# Side-chain substitutions in a nanobody designed against a Thiomicrospira toxin

The target is a toxin from Thiomicrospira, or possibly one domain of it.

Target sequence: MKIELSPKAQEDLSYIWDYTYHQWGTMQAETYVRNIWHAIESLKSSYNSSQSIDFVRAGYRKIQTGSHVIFFKQASDTITVIRILHQQMDISRHLSTDL

Starting nanobody (numbered sequentially, not by an antibody scheme): DVQLVESGGGLVQAGGSLRLSCAASGFIDDGDIMYWGRQAPGKGREWVSFILQGLGFQAYASSVKGRFTISRDNAKNTLYLQMNNLKPEDTALYYCAKNGLDESFEYYISWGQGTQVTVSS

The two are predicted to dock like this:
């Protein structure tokens, strides 16, 4: 089972780091990004515990960690993280631009 | 106990390039964050770049973005920093660091001793 970040997900994570670092410093930013990694890594063994969002985009699923929601899909043995968005963002609008 | 040893520093003209290496003497876990930081004379430490091992996610401070590239060779257990288009303000002691979890799942930081980079105008 492999994990990949889409280009947009990489940008999302960079923004999360930068924002968290400037607000709360290095330790909080590291902890938050590591927690995102833990959540993503857990998908290798607990994919079925994620929530389907087929009504927005077929084959997409989500999990929440902290104040962010991780959107992903699986093809073959690869899980692709599509976006990592703040929980209050308009999900439909942001996901439509990354497909 | 992980030991980190930096190398590759030196004196270089503005606009030049250097490649720093950080050799690790222990296991680097996928949950670890590996850093390059720097400290200029009379100034505080600032982060330069990091890589989150398990995701391959890389980040850069705004002052070096587009000029510096962090990379890793897992077979050699070595972290690299490719520094291009160097400027006098990049003059600093460059060090690598590992931020990981101990056996009790508490965060800790291991530091290298650093390698000096001096950029002349």
């Amino acid at each position: 089972m492999k994990i990949e970040l889409s280009p947009k997900a990489q940008e999302d994570l960079s923004y999360i780091w930068d924002y968290t670092y400037h607000q709360w410093g290095t330790m909080q930013a590291e902890t938050y990004v590591r927690n995102i990694w833990h959540a993503i890594e857990s998908l290798k063994s607990s994919y079925n515990s994620s929530q389907s969002i087929d009504f927005v985009r077929a084959g997409y699923r989500k999990i929440q960690t902290g104040s962010h929601v991780i959107f992903f899909k699986q093809a073959s043995d690869t899980i692709t993280v599509i976006r990592i968005l703040h929980q209050q963002m308009d999900i439909s609008r942001h996901l439509s631009t990354d497909l | 106990d992980v030991q980190l040893v930096e190398s590759g520093g030196g004196l270089v003209q503005a606009g030049g390039s250097l490649r720093l290496s950080c050799a690790a003497s222990g296991f680097i876990d996928d949950g670890d964050i590996m850093y390059w930081g720097r400290q200029a004379p009379g100034k505080g430490r600032e982060w330069v770049s990091f890589i989150l091992q398990g995701l391959g996610f890389q980040a850069y401070a705004s002052s070096v973005k587009g000029r510096f590239t962090i990379s890793r060779d897992n077979a050699k257990n070595t972290l690299y920093l490719q520094m291009n288009n160097l400027k006098p303000e990049d003059t600093a002691l460059y060090y690598c660091a590992k931020n990981g979890l101990d056996e009790s799942f508490e965060y800790y930081i291991s530091w290298g001793q650093g390698t000096q980079v001096t950029v002349s105008s």

All structures and changes in binding described here are computed predictions, and none has been confirmed by measurement.

## Step 1. N99D

The model predicts that N99D weakens the interface relative to the starting design, which is the first reference. In the binder's CDR3, N99 hydrogen-bonds to target E30 and makes a backbone hydrogen bond with target R34. The variant has no reliable bound structure, but a carboxylate beside E30 would plausibly be repelled. N99 is retained.

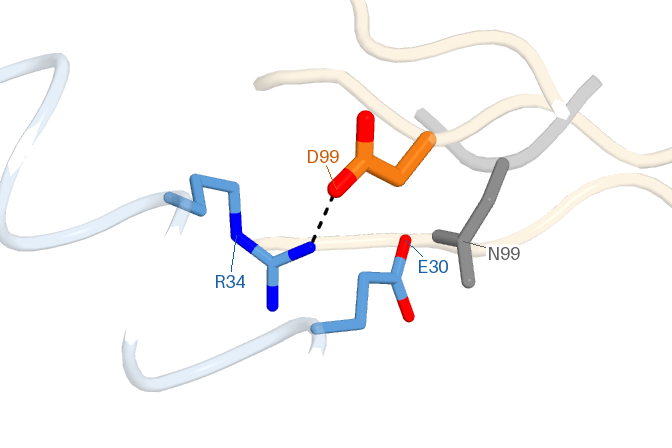
N99D near target E30 and R34, with the old side chain in gray, the new one in orange and target residues in blue. Only one of the repeated predictions is pictured each time, with dashes for its possible hydrogen bonds; a bond that most other predictions lack is treated as absent in the text.

## Step 2. G31F, F50L and G54E

In short, the prediction for G31F, F50L and G54E is worse binding. In the reference, G31 in CDR1 makes a backbone hydrogen bond with target R34, while in CDR2, F50 rests against target W17 and G54 grazes target W37. The variant cannot be placed with confidence, so contacts do not reveal which substitution is responsible. None is kept.

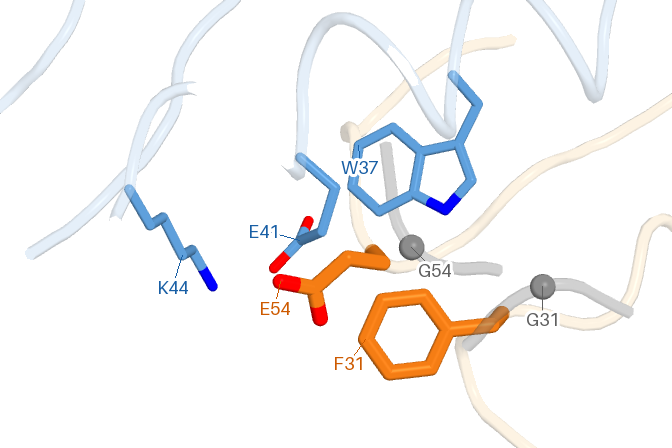
G31F and G54E with target W37, E41 and K44.

## Step 3. N99S and Y107H

The N99S/Y107H variant is predicted to bind more strongly. In CDR3, the small, neutral S99 preserves the hydrogen bonds to target E30 and R34. H107 lies against target M27, whereas Y107 lay against target R34, and binder I33 also loses its contact with R34. The gain may reflect a better fit of CDR3 around E30, but cannot be assigned to either substitution. This variant becomes the reference.

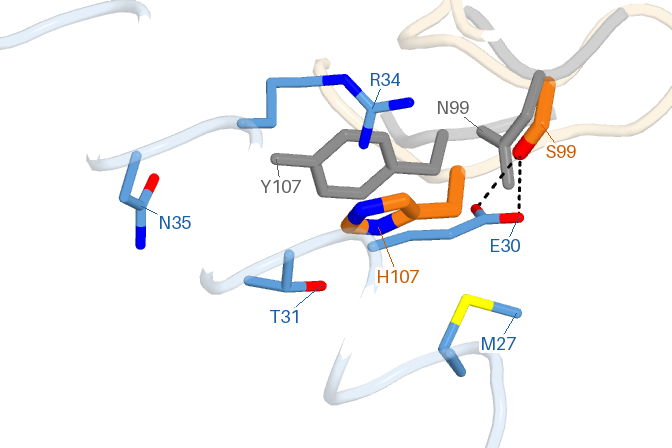
Y107H and N99S with target M27, E30, T31, R34 and N35.

## Step 4. L52Y

With L52Y in place, the target is expected to be engaged less well than by the reference. Both side chains at this CDR2 position contact target W37, and binder I33 regains target R34, so the contacts do not explain the decline. One possibility is that the hydroxyl is poorly accommodated in nonpolar surroundings. L52 stays.

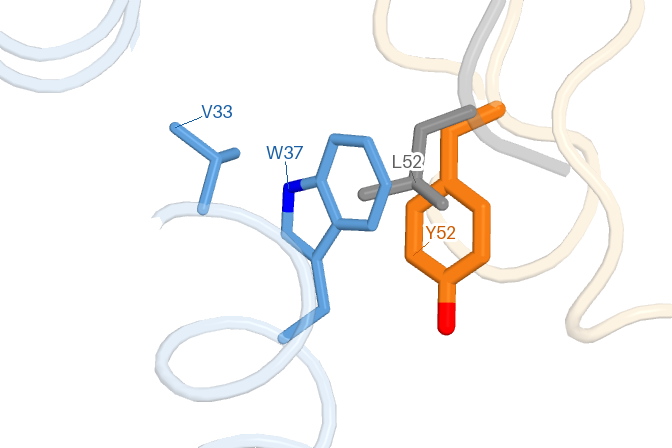
L52Y beside target V33 and W37.

## Step 5. L52F, F57N and H107M

The model predicts that L52F, F57N and H107M together greatly weaken the interface. In the reference, L52 meets target W37, F57 in CDR2 covers target L13 and S14, and H107 meets target M27. No dependable complex emerges for the variant. Replacing the F57 ring with a small amide could sacrifice hydrophobic packing, although that substitution is not isolated. The reference is unchanged.

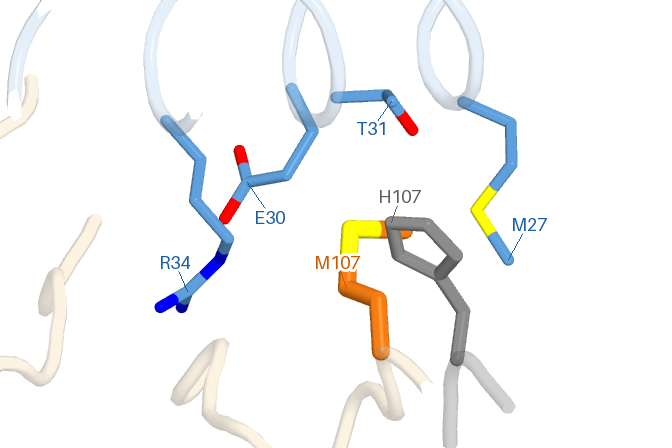
H107M with target M27, E30, T31 and R34.

## Step 6. I33F

For I33F, the computed verdict is likely better binding. In CDR1, I33 packs only against target E30, whereas F33 reaches target W17, E30, V33 and R34. Binder F57 also gains target W17 and V33, while binder S99 loses its backbone hydrogen bond with R34. The larger ring appears to fill space against the target's helices and join a hydrophobic cluster. I33F is carried forward.

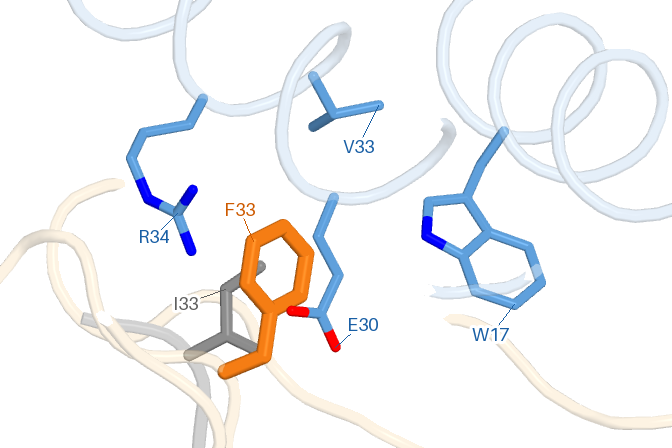
I33F among target W17, E30, V33 and R34.

## Step 7. G31T, Q58T and H107R

The G31T/Q58T/H107R variant is predicted to bind about as strongly as the reference. Binder T31 keeps the backbone hydrogen bond with target R34 and adds contact with target W37, while position 58 in CDR2 remains peripheral. R107 still meets target M27 and replaces the histidine's hydrogen bond to target E30 with a salt bridge.

Elsewhere, binder S99 recovers its backbone bond with R34, and binder F57 loses target W17. The gains and losses may cancel, or the cost of desolvating the salt bridge may offset its benefit. These substitutions are not adopted.

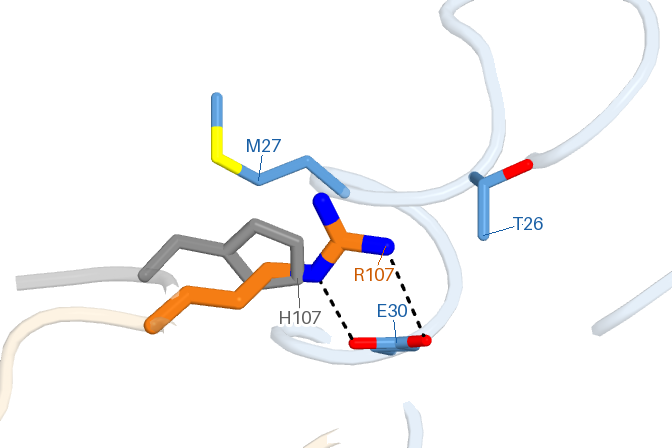
H107R near target T26, M27 and E30.

## Step 8. L52F, L101F and F105D

With L52F, L101F and F105D in place, modelled engagement of the target is better than in the reference. Where L52 met only target W37, F52 spans target V33, R34 and W37. In CDR3, F101 lies against R34 as the leucine did, and position 105 makes no persistent contact before or after. Binder S99 regains its backbone bond with R34. Broader aromatic packing at position 52 is a plausible cause, though this step cannot separate the substitutions. All three enter the reference.

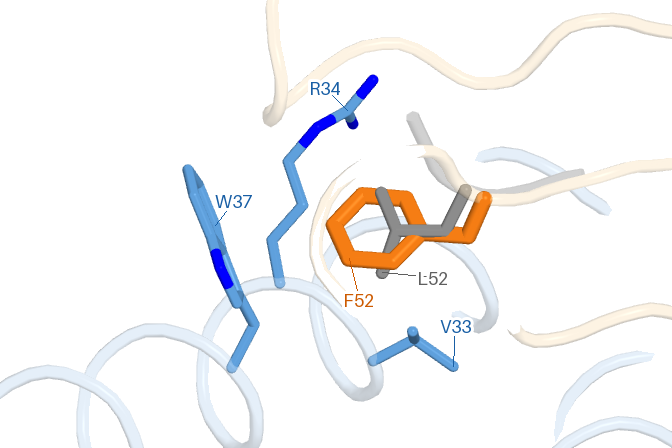
L52F with target V33, R34 and W37.

## Step 9. F33N and S99R

According to the model, F33N with S99R severely weakens the interface. Binder N33 only brushes target E30, giving up the ring's packing across target W17, E30, V33 and R34. R99 contacts target M27 and forms a salt bridge with E30 in place of the serine's hydrogen bonds. Binder A59 gains target W17, but binder Y35 loses its hydrogen bond to E30 and binder D30 leaves target W37. The new charge pair seemingly cannot compensate for these losses, and both substitutions are discarded.

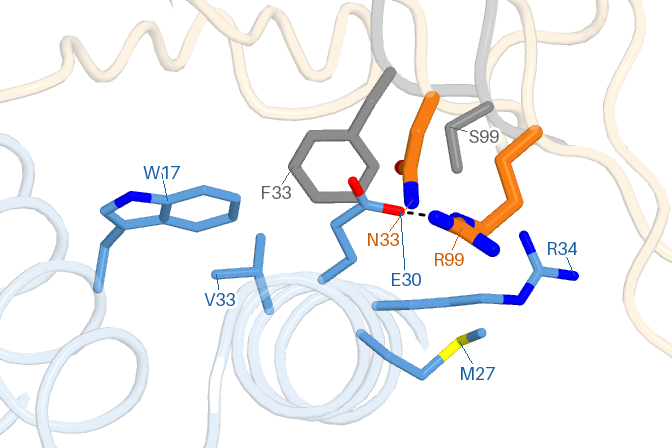
S99R and F33N with target W17, M27, E30, V33 and R34.

## Step 10. Q58T

The prediction for Q58T is, in brief, no appreciable change. Glutamine and threonine both merely skim target S14, which suggests that this edge position contributes little. The reference keeps Q58.

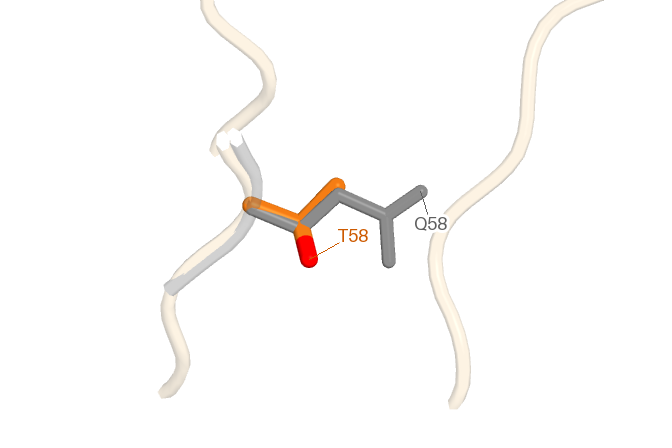
Q58T, with no target residue close enough to be drawn.

## Step 11. G54A

The G54A variant is expected to bind about as strongly as the reference. The added methyl group turns a marginal contact with target W37 into packing, but binder D30 loses its own contact with that tryptophan. One contact may simply replace the other. G54 is retained.

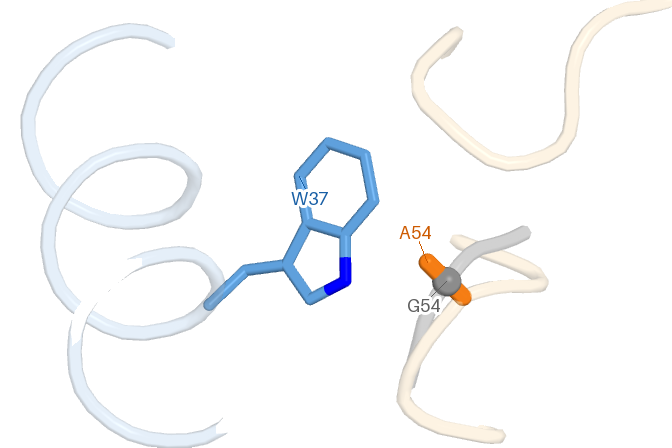
G54A beside target W37.

## Step 12. F52Y

With F52Y in place, the target is predicted to be held less well than by the reference. Y52 keeps target V33 and W37 but loses target R34. Binder G54 gains a backbone hydrogen bond with W37, while binder S99 loses its backbone bond with R34. Only a hydroxyl has been added, and tyrosine also fares worse than leucine in step 4, so this site appears to prefer a fully nonpolar side chain. F52 stays.

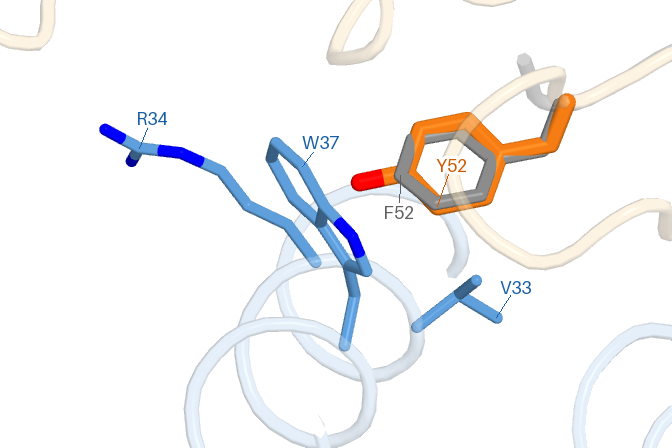
F52Y with target V33, R34 and W37.

## Step 13. F33Y and G100Q

The model indicates that F33Y with G100Q weakens the interface. Binder Y33 keeps target W17 and E30 and hydrogen-bonds to the E30 backbone, but no longer packs against target V33 or R34. In CDR3, G100 lightly touches R34, whereas Q100 has no lasting contact. Binder F52 also loses V33, and binder S99 its backbone bond with R34. Satisfying the hydroxyl may draw the ring out of position, although removing a flexible glycine could also matter. Neither substitution is kept.

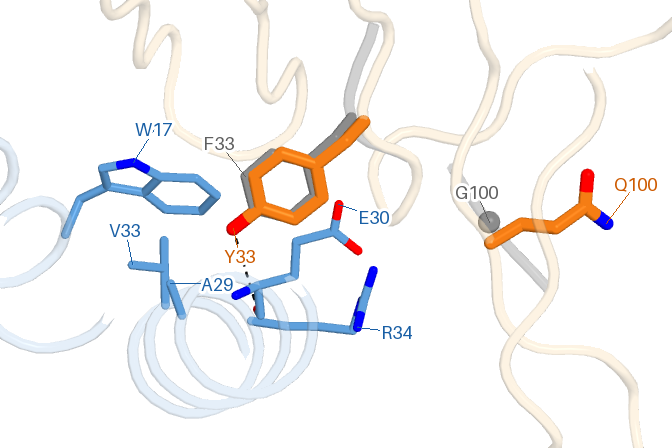
F33Y and G100Q with target W17, A29, E30, V33 and R34.

## Step 14. L55V, F57Y and S99Y

For L55V, F57Y and S99Y, the computed verdict is much worse binding. In the reference, L55 in CDR2 rests on target W37, F57 covers target L13, S14, W17 and V33, and S99 bonds to target E30 and R34. The variant has no trustworthy binding geometry, so shorter reach at 55, added polarity at 57 and crowding at 99 are only conjectures. The reference stands.

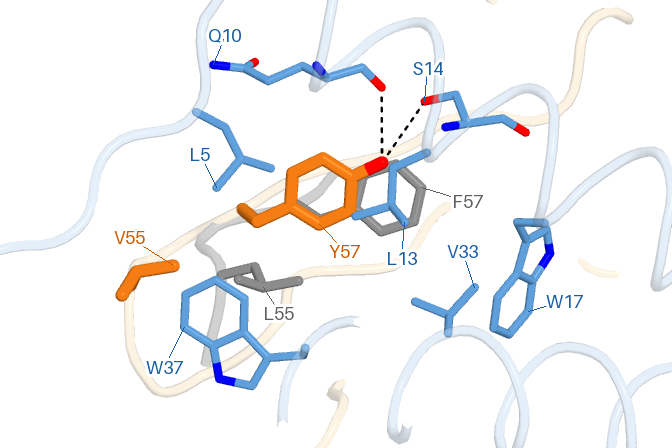
F57Y and L55V with target L5, Q10, L13, S14, W17, V33 and W37.

## Step 15. Y35H, F52V and G54W

The Y35H/F52V/G54W variant is predicted to bind far less strongly. In CDR1, H35 preserves the hydrogen bond to target E30, but its packing shifts from E30 to target W17. W54 settles against target W37, while V52 keeps none of the phenylalanine's contacts. Binder D30 also loses W37, and binder G31 and F33 both lose target R34. Valine is probably too short to support this part of the interface, though the bulky W54 could also displace its neighbours. None of the three is adopted.

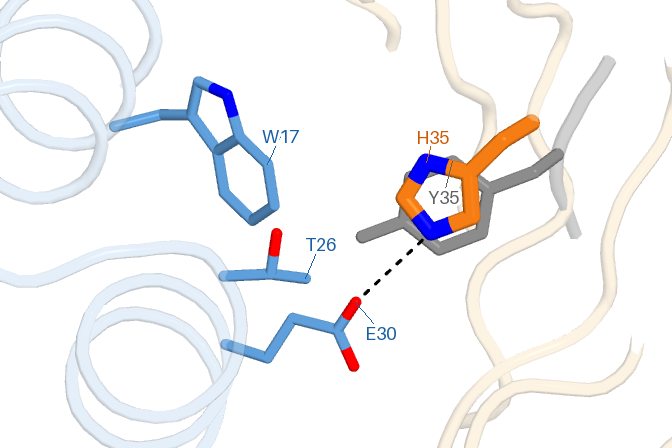
Y35H near target W17, T26 and E30.

## Step 16. G54R, F57L and H107S

With G54R, F57L and H107S in place, modelled engagement is far poorer than in the reference. R54 lies against target W37. L57 reaches target Q10 and L13 but gives up target S14, W17 and V33, and S107 lacks the histidine's by now faint contacts with target M27 and E30. Binder D30 loses W37, and binder F52 and S99 lose target R34. Removing the F57 ring may loosen the hydrophobic cluster, but the individual effects are unresolved. The reference is retained.

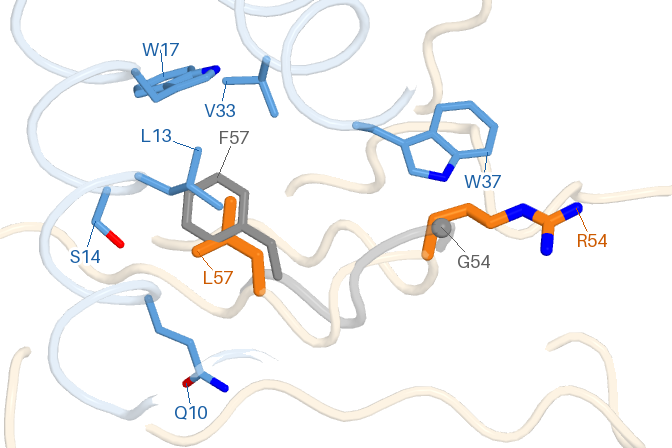
F57L and G54R with target Q10, L13, S14, W17, V33 and W37.

## Final design and predicted preferences of the target

The best design is the reference from step 8, carrying I33F, L52F, N99S, L101F, F105D and Y107H. It is predicted to bind far better than the starting nanobody, with moderate confidence in the modelled interface.

Final sequence: DVQLVESGGGLVQAGGSLRLSCAASGFIDDGDFMYWGRQAPGKGREWVSFIFQGLGFQAYASSVKGRFTISRDNAKNTLYLQMNNLKPEDTALYYCAKSGFDESDEHYISWGQGTQVTVSS

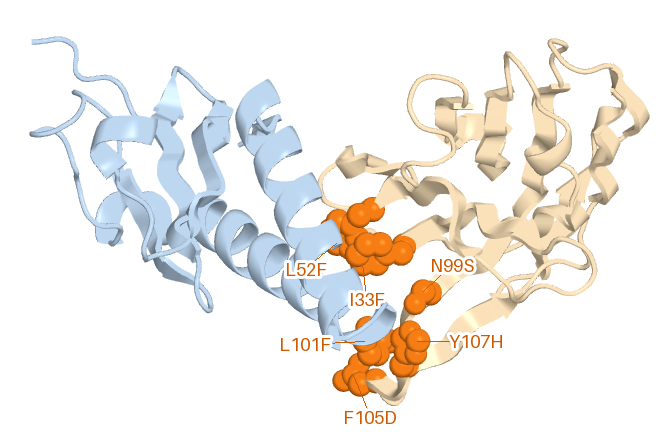
The whole final complex, with the target in pale blue, the binder in pale orange and side chains that differ from the start as orange spheres.

The predictions favor nonpolar aromatic rings at binder positions 33, 52 and 57, covering the helical surface around target W17, V33, R34 and W37. Single substitutions support phenylalanine over isoleucine at 33 and over tyrosine at 52, whereas the case for F57 rests on combined changes. Around this core, framework W47 meets target W17 and Y21, binder F50 meets W17, binder D30 and L55 flank W37, and binder F101 lies against R34.

For polar contacts, the predictions favor neutral hydrogen-bonding partners for target E30, namely binder Y35 and the small S99, along with the backbone bonds linking binder G31 and S99 to target R34. Binder positions 54 and 58 tolerate alanine and threonine, respectively, without benefit.

The predictions disfavor aspartate at binder position 99 and tyrosine at 52. Less directly, they argue against shrinking the core rings or making those at 33 and 57 more polar. Neither variant with a new salt bridge to target E30 improves predicted binding, so preserving the aromatic packing appears to be the higher priority.